# Side-chain changes in a nanobody against a DUF4936 domain-containing protein

A tryptophan on an acidic helix marked the site studied on the target, a DUF4936 domain-containing protein from Pseudomonadota. The binder was a nanobody (VHH). All structures and binding effects described here were computed, not measured.

Target sequence: MPCSYYIYYRVAPDKVEDCGPKIRELLAAVEKKTGITGRLLRKRGEPLLWMEVYEHVRDEAQFEWEVADIADQLKVKECLEADTTRHVECFETNA

Starting nanobody: QVQLVESGGGLVQPGGRLRLSCAASGFTFSRYNMQWYRQSPGTERELVAAIGFDGKYTDYGDSVKGRFTISRDNAKTTVYLEMNSLKPEDTATYYCSARRMDRRYWGRGTQVTVSS

Folding the sequences together gives this model.
Amino acid sequence: MPCSYYIYYRVAPDKVEDCGPKIRELLAAVEKKTGITGRLLRKRGEPLLWMEVYEHVRDEAQFEWEVADIADQLKVKECLEADTTRHVECFETNA
Amino acid sequence: QVQLVESGGGLVQPGGRLRLSCAASGFTFSRYNMQWYRQSPGTERELVAAIGFDGKYTDYGDSVKGRFTISRDNAKTTVYLEMNSLKPEDTATYYCSARRMDRRYWGRGTQVTVSS
């Protein structure tokens, strides 16, 4: 059963301009390596809370490796709120 | 408590072989991608091999491709590195790593020395 990944985190207020391009580059690189198109969302009313959405992931092991490795290469952690991480939830279709 | 314990390192002649093992405990091994990294003094750690938690996805560093094989046994919570055709430039400390998204654990390392 394919899984959809929801990856969310808080961006440091002074890093918003730097973070947008980094995440867009992350989405592009992940798509190139895995074929999975991601989307970047921002929570209404909480503009520093962002979410990446990747749907219908079949090769979860490759996806999780590539997303994490590319995020490291792009130094995505540097634009997050101090001492926080990217949270991950994985949901499958409810039949 | 998470532990990654490497073993199987040692001194070996050029052209020889070794098999490294990494015994894992304290986390859900079947949910983590596993890797071997290596580091020589004065250099940064470099990826040697990676294997997905399903045992199907693998990746290798260019310098070891065709000579090294990574494998895992989820029942024994162990990852292996079969090293063939060893060269002096393979001399390094080899580290086991477990990764799930932004969470990563490291072992303490095992020394591999390839020398006459």

Numbering ran sequentially along each chain, not by an antibody scheme. In the starting model, binder Q35, L47 and Y57 gathered around that tryptophan, target W65, while CDR3 reached from the helix to target T85 and V88. Each trial altered the template, meaning the best design up to that point.

## Trial 1. R100→K and D102→I

Both changes lay in CDR3, where R100 grazed target E64 and D102 rested on target T85. Together they boosted predicted binding, and the variant became the template. K100 lightly touched target E64 and A68, I102 packed against target R86 and V88, and binder M101 reached target Y5. Replacing a carboxylate with a hydrocarbon plausibly suited this partly nonpolar patch, although neither change was tested alone.

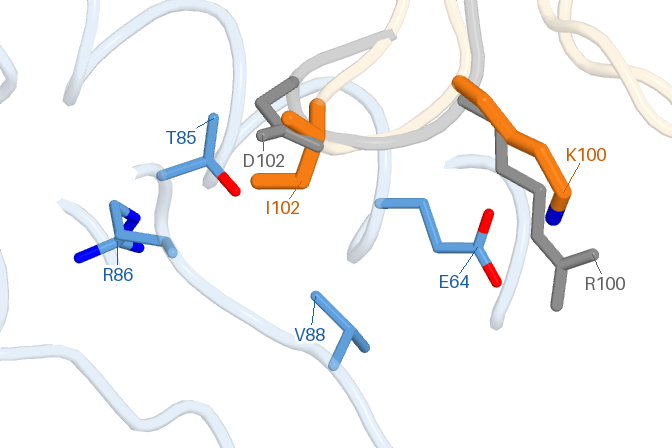
R100→K and D102→I beside target E64, T85, R86 and V88, with old side chains in gray, new ones in orange and target residues in blue. These views use one predicted model apiece and draw its polar contacts as dashes; the description keeps to bonds found in a majority of the models.

## Trial 2. K100→Y and I102→L

Binder K100, which brushed target E64 and A68, became tyrosine, and I102, which lay against target R86 and V88, became leucine. Afterwards the nanobody was predicted to bind far more loosely, and the template was kept. Y100 scarcely met E64, and L102 retained R86 but not V88. Removing a positive charge beside the acidic helix and reshaping the side chain at 102 may both have contributed.

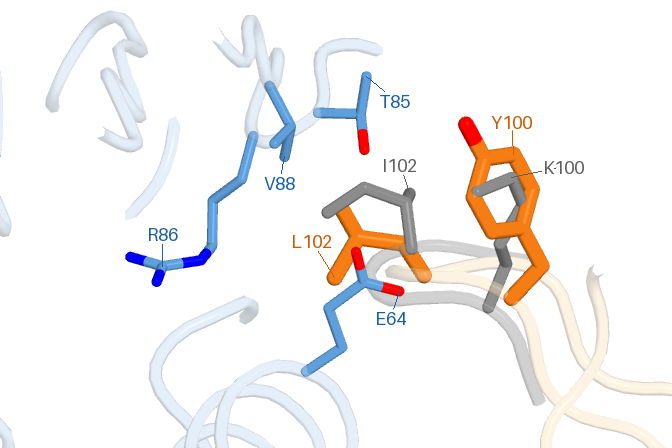
K100→Y and I102→L with target E64, T85, R86 and V88.

## Trial 3. M101→L and I102→G

These CDR3 changes replaced M101, nestled among target Y5, E64, V67 and V88, and I102, set against target R86 and V88. Modelled target engagement was reduced relative to the template, which stayed in place. L101 kept the methionine's partners and added target A68, whereas G102 only grazed R86. The missing side chain at 102 was the more evident cost, but a penalty from leucine could not be excluded.

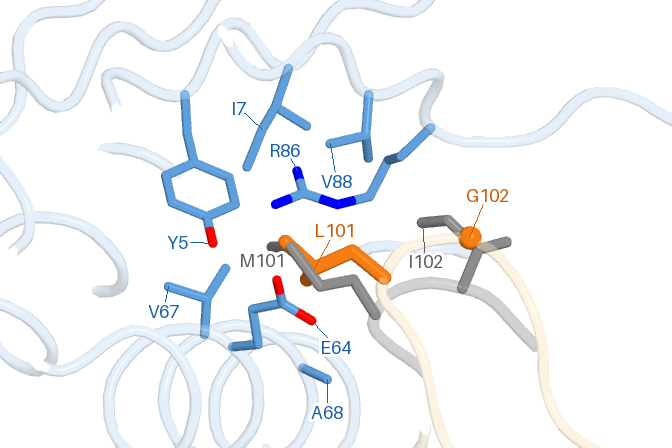
M101→L and I102→G among target Y5, E64, V67, A68, R86 and V88.

## Trial 4. F53→G and Y57→L

In CDR2, glycine replaced F53, which covered target E60 and A61, and leucine replaced Y57, which contacted target Q62 and W65 and hydrogen-bonded to target E66. The pair seemed to diminish predicted affinity greatly and was discarded. G53 had no steady partner, and L57 kept only W65. Binder N33 and D59 now met W65 in place of Q35 and L47, and N33 lost its hydrogen bond to the target A61 backbone. Removing both rings apparently shifted the nanobody on the helix.

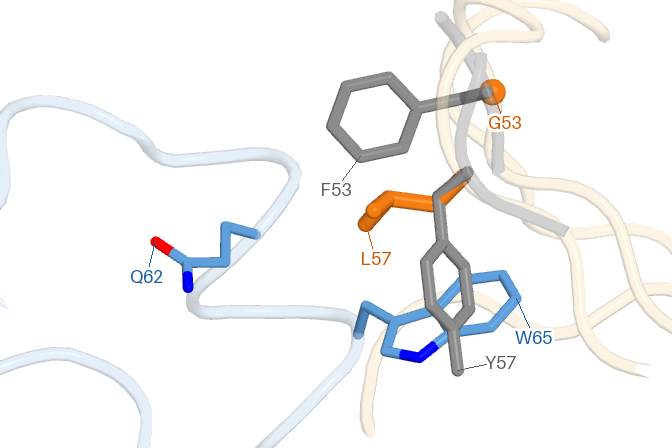
F53→G and Y57→L with target Q62 and W65, the old binder superposed on the new pose.

## Trial 5. A50→M

This change lengthened A50, a CDR2 residue already in contact with target W65. The predicted effect was stronger binding, and M50 entered the template. The methionine also lay against W65, and binder D54 gained contact with target A61, although binder Y57, R99 and M101 no longer packed against target W65, A68 and Y5, respectively. A long, flexible, nonpolar side chain probably covered the indole ring better than a methyl group could.

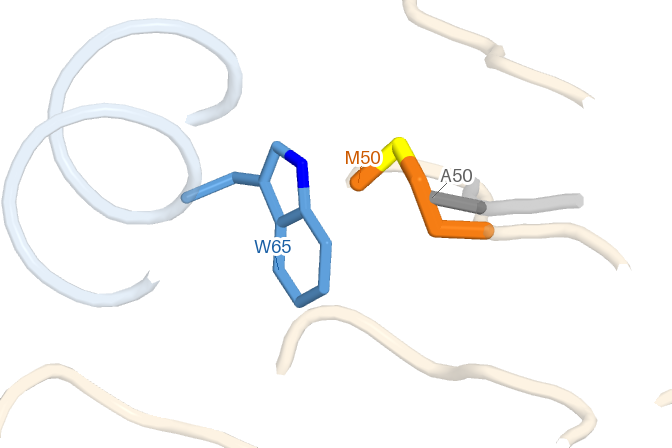
A50→M beside target W65.

## Trial 6. G52→Y and I102→Y

Tyrosines replaced G52 in CDR2, which skimmed target A61, and I102 in CDR3, which leaned on target R86. With both acquired, the complex was expected to be much less stable, and neither was retained. Y52 contacted target A61, Q62 and W65, while Y102 contacted target A68, R86 and V88 and hydrogen-bonded to R86. However, binder Y57 lost target Q62 and E66, and binder D54 lost A61. The added bulk may have displaced interactions worth more than those it made.

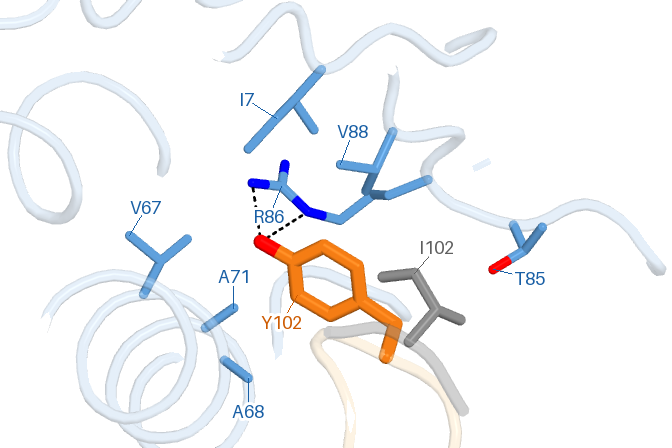
I102→Y among target V67, A68, T85, R86 and V88.

## Trial 7. Y57→D

Aspartate replaced binder Y57, which rested on target Q62 and hydrogen-bonded to target E66. In essence, this sharply reduced predicted binding, so the template stood. D57 made neither interaction and sat close to the like charge of target D59. Lost packing, lost hydrogen bonding and repulsion probably acted together.

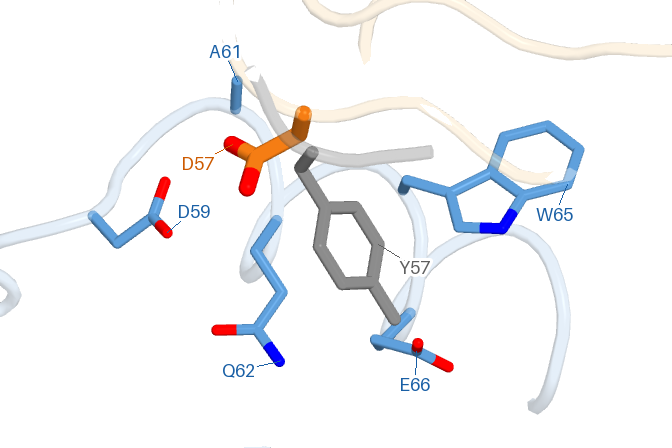
Y57→D with target D59, A61, Q62, W65 and E66.

## Trial 8. Q35→E

Q35 in CDR1, which flanked target W65, was exchanged for its acidic counterpart. After this change the nanobody was expected to bind more loosely, and glutamine was kept. E35 made only glancing contact with W65. Because the two side chains are nearly alike in shape, the likely cause was charge, as a carboxylate is costly to shield from water beside an aromatic ring.

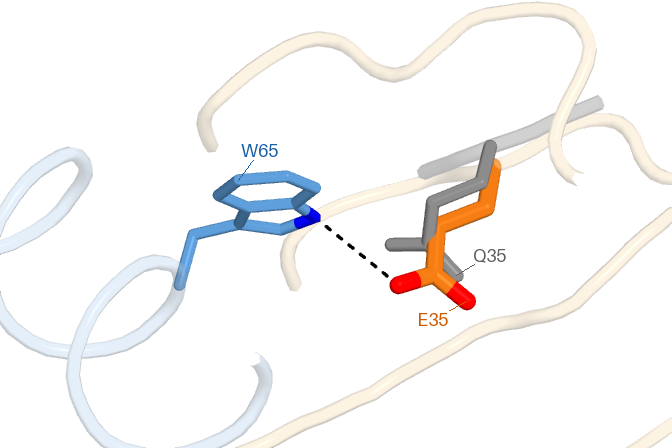
Q35→E beside target W65.

## Trial 9. Y57→Q

Glutamine replaced binder Y57, the partner of target Q62 and E66. Computed engagement fell far below that of the template, and the change was dropped. Q57 packed against Q62 and hydrogen-bonded to its backbone, but made no bond to E66. Since this residue was neutral, repulsion was evidently not required for a large loss, which suggested that the tyrosine's ring and reach mattered in themselves.

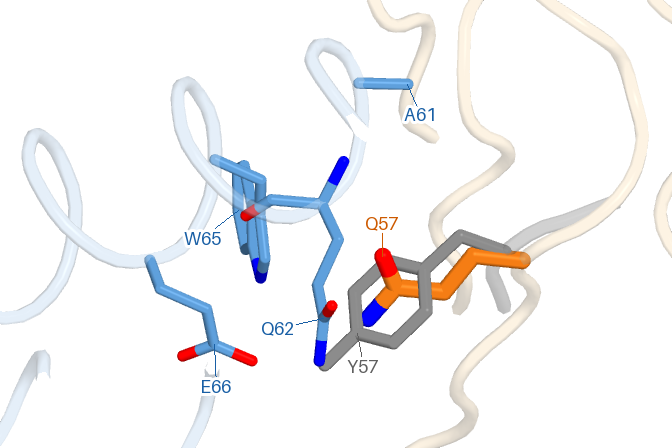
Y57→Q with target A61, Q62, W65 and E66.

## Trial 10. N33→G and Y57→N

These changes removed N33 in CDR1, hydrogen-bonded to the target A61 backbone, and Y57 in CDR2, engaged with target Q62 and E66. They appeared to diminish modelled affinity severely and were not adopted. The variant could not be placed reliably on the target, so no contacts were available to explain the result. Loss of polar anchoring in both loops was one possibility.

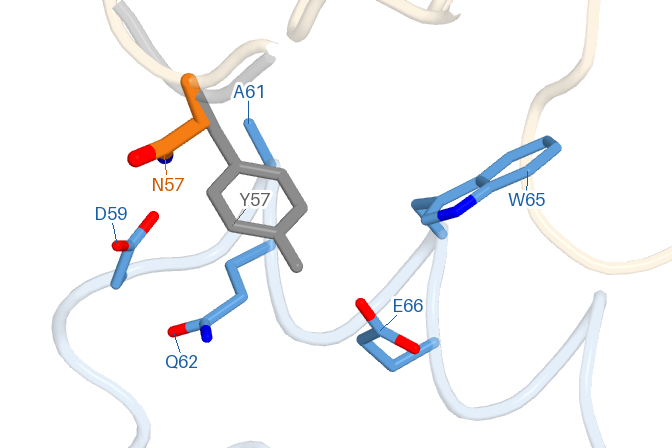
Y57→N near target D59, A61, Q62, W65 and E66, the variant superposed on the template's pose.

## Trial 11. N33→L and R99→F

Nonpolar residues replaced binder N33, bonded to the target A61 backbone, and R99 in CDR3, which formed a salt bridge with target D72. The expected effect was much weaker binding, and the template was unchanged. L33 touched A61, and F99 lay against target E64, W65 and A68. The original polar interactions were gone, as was the bond from binder Y57 to target E66. Hydrophobic contact seemingly could not compensate for them.

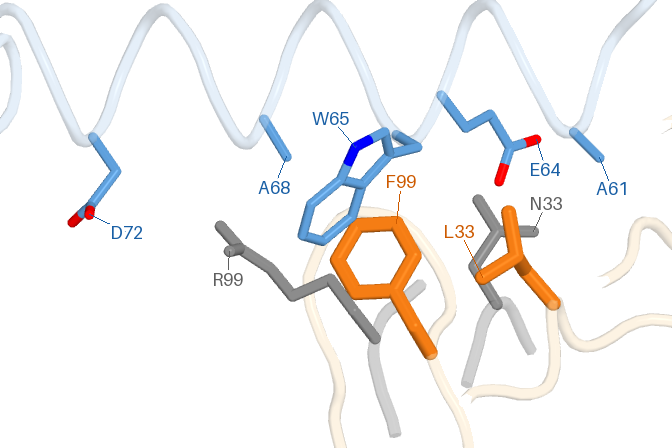
N33→L and R99→F with target A61, E64, W65, A68 and D72.

## Trial 12. R99→K

Lysine took the place of binder R99, preserving the positive charge paired with target D72. With this change, the complex was predicted to be less stable, so arginine was retained. K99 still bridged to D72 and also contacted target A68, so the contacts did not explain the loss. Arginine's broad guanidinium group may simply have paired better with the carboxylate.

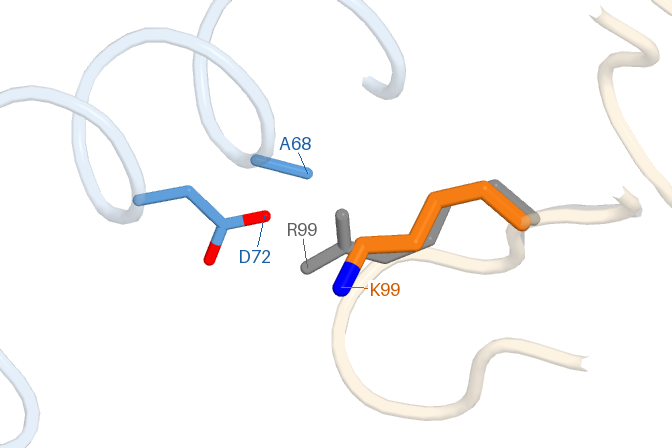
R99→K with target A68 and D72.

## Trial 13. Y57→H and I102→L

Histidine replaced binder Y57, which met target Q62 and E66, and leucine replaced binder I102, which met target R86. The pair greatly reduced predicted binding and was set aside. H57 kept Q62 without bonding to E66, L102 spread over target R86, H87 and V88, and binder K100 lost a salt bridge with target E64. Earlier single changes pointed to the missing tyrosine as a cause, although leucine's share remained unresolved.

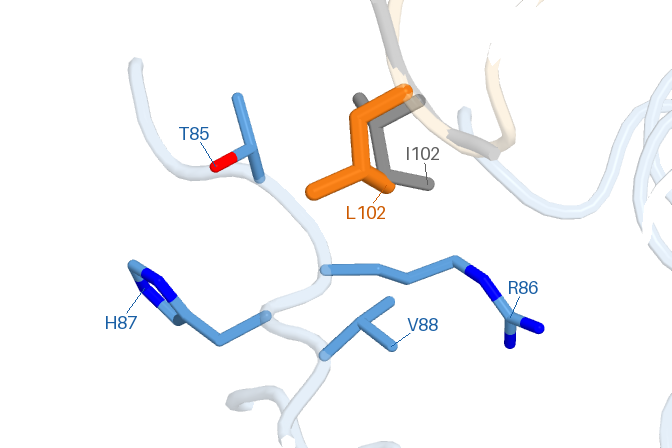
I102→L beside target T85, R86, H87 and V88.

## Trial 14. N33→W and G52→S

Both binder positions faced target A61, with N33 bonding to its backbone and G52 just reaching it. After their enlargement to tryptophan and serine, the nanobody was computed to bind more loosely, and the template remained. W33 preserved the backbone bond and packed against target A61 and W65, while S52 stayed marginal. Binder L47 lost W65, and binder Y57 switched its hydrogen bond from target E66 to target D59. The bulky indole may have fitted at its neighbours' expense.

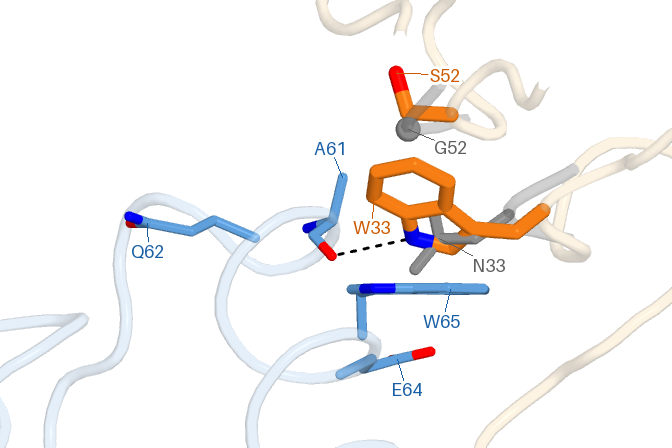
N33→W and G52→S with target A61, Q62, E64 and W65.

## Trial 15. M50→F and F53→I

Within CDR2, phenylalanine replaced M50, which lay on target W65, and isoleucine replaced F53, which spanned target E60, A61 and E64. The changes seemed to lower predicted affinity steeply and were not carried forward. No trustworthy arrangement of the complex emerged, leaving the cause uncertain. A rigid ring might have crowded W65, or isoleucine might have covered the helix poorly.

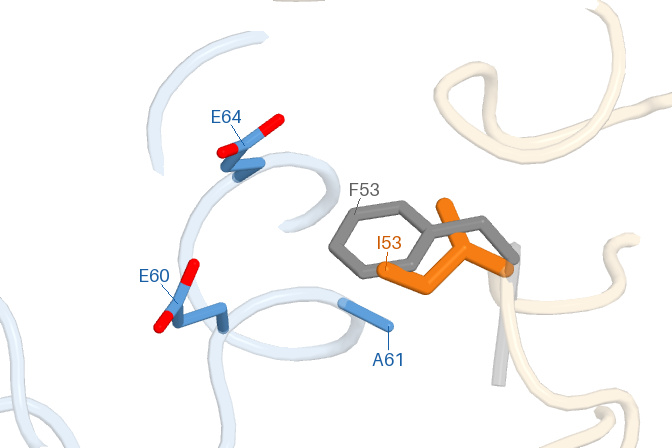
F53→I near target E60, A61 and E64, the variant overlaid on the template's pose.

## Trial 16. R99→H

Binder R99, the salt-bridge partner of target D72, became histidine. The computed effect was far weaker binding, and the template was kept. H99 merely brushed target E64, W65 and A68 and formed no bridge. Being shorter and mostly uncharged, histidine probably could not pair with D72, consistent with the milder loss for lysine, which could.

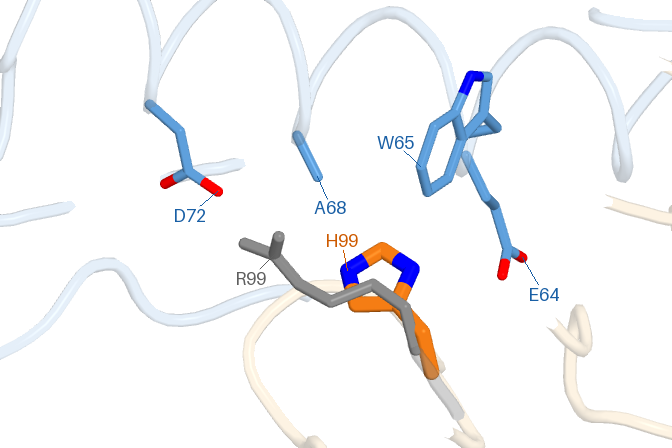
R99→H with target E64, W65, A68 and D72.

## Trial 17. I102→K

Lysine replaced binder I102, which rested against target R86. Once the nanobody acquired it, the modelled complex was less stable, and isoleucine was retained. K102 only skimmed target T85, R86 and H87, and new packing by binder R99 and M101 did not make up the difference. A positive charge probably sat less comfortably beside the target arginine than a compact hydrocarbon did.

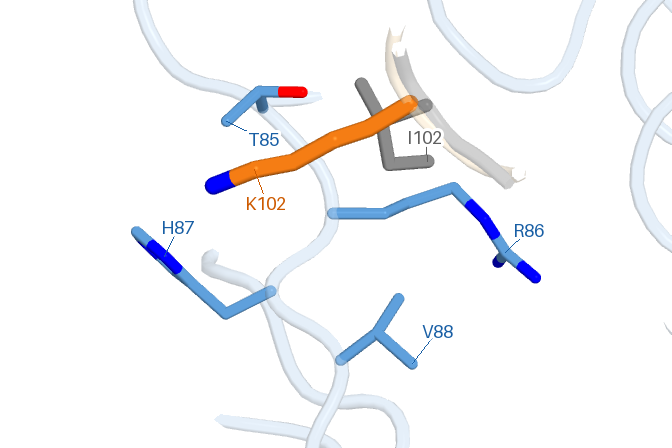
I102→K beside target T85, R86, H87 and V88.

## Trial 18. M50→D and Y57→D

Aspartates replaced binder M50, on target W65, and binder Y57, on target Q62 and E66. Predicted engagement was greatly reduced relative to the template, and both changes were rejected. The position of the nanobody was too uncertain for contacts to be assigned. Y57→D had already been very costly alone, and further negative charge facing the tryptophan of an acidic helix was unlikely to help.

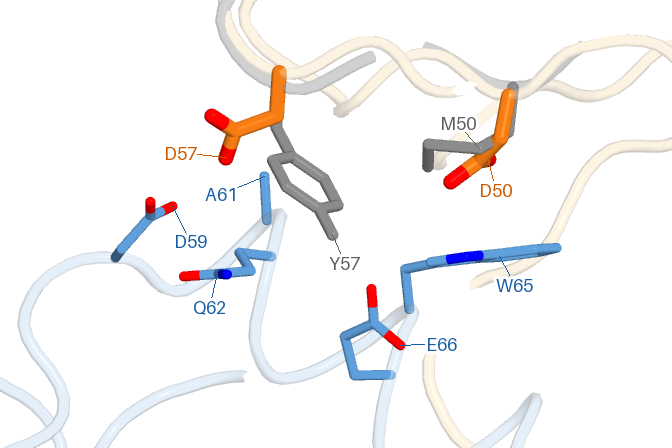
M50→D and Y57→D near target D59, A61, Q62, W65 and E66, the variant overlaid on the template's pose.

## The final design and the target's preferences

The best design came from trial 5 and carried A50→M, R100→K and D102→I. It was predicted to bind far better than the starting nanobody, and its interface was modelled with confidence.

Final nanobody: QVQLVESGGGLVQPGGRLRLSCAASGFTFSRYNMQWYRQSPGTERELVAMIGFDGKYTDYGDSVKGRFTISRDNAKTTVYLEMNSLKPEDTATYYCSARKMIRRYWGRGTQVTVSS

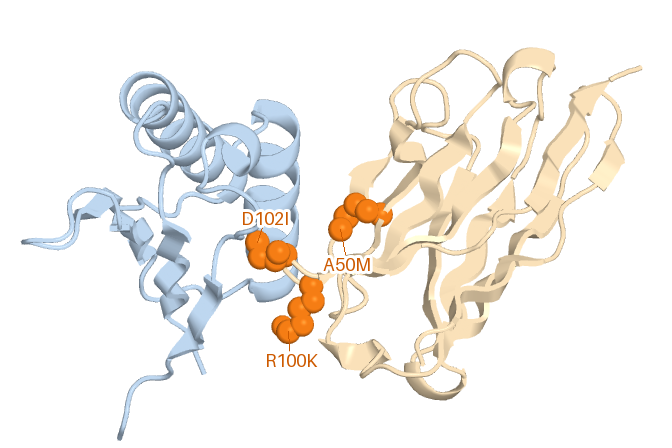
The whole final complex, with the target in pale blue, the binder in pale orange and side chains differing from the start as orange spheres.

The predictions favored uncharged packing around target W65, supplied by binder Q35, L47 and a flexible M50. Along the helix they favored tyrosine at binder position 57, against target Q62 and E66, and every variant lacking it fared far worse. Binder N33 bonded to the target A61 backbone, with a small G52 and an aromatic F53 nearby, although these positions were changed only in pairs.

The acidic surface was best matched by positive side chains, most clearly arginine at binder position 99 opposite target D72. In the final model, binder R31, K100 and R104 also bridged to target E60, E64 and D72, respectively. Toward target V67, R86 and V88, the preferred combination was the nonpolar binder pair M101 and I102.

The predictions disfavored new acidic residues near target W65 or target D59, lysine beside target R86, and bulky replacements that added contact while disrupting existing hydrogen bonds or salt bridges.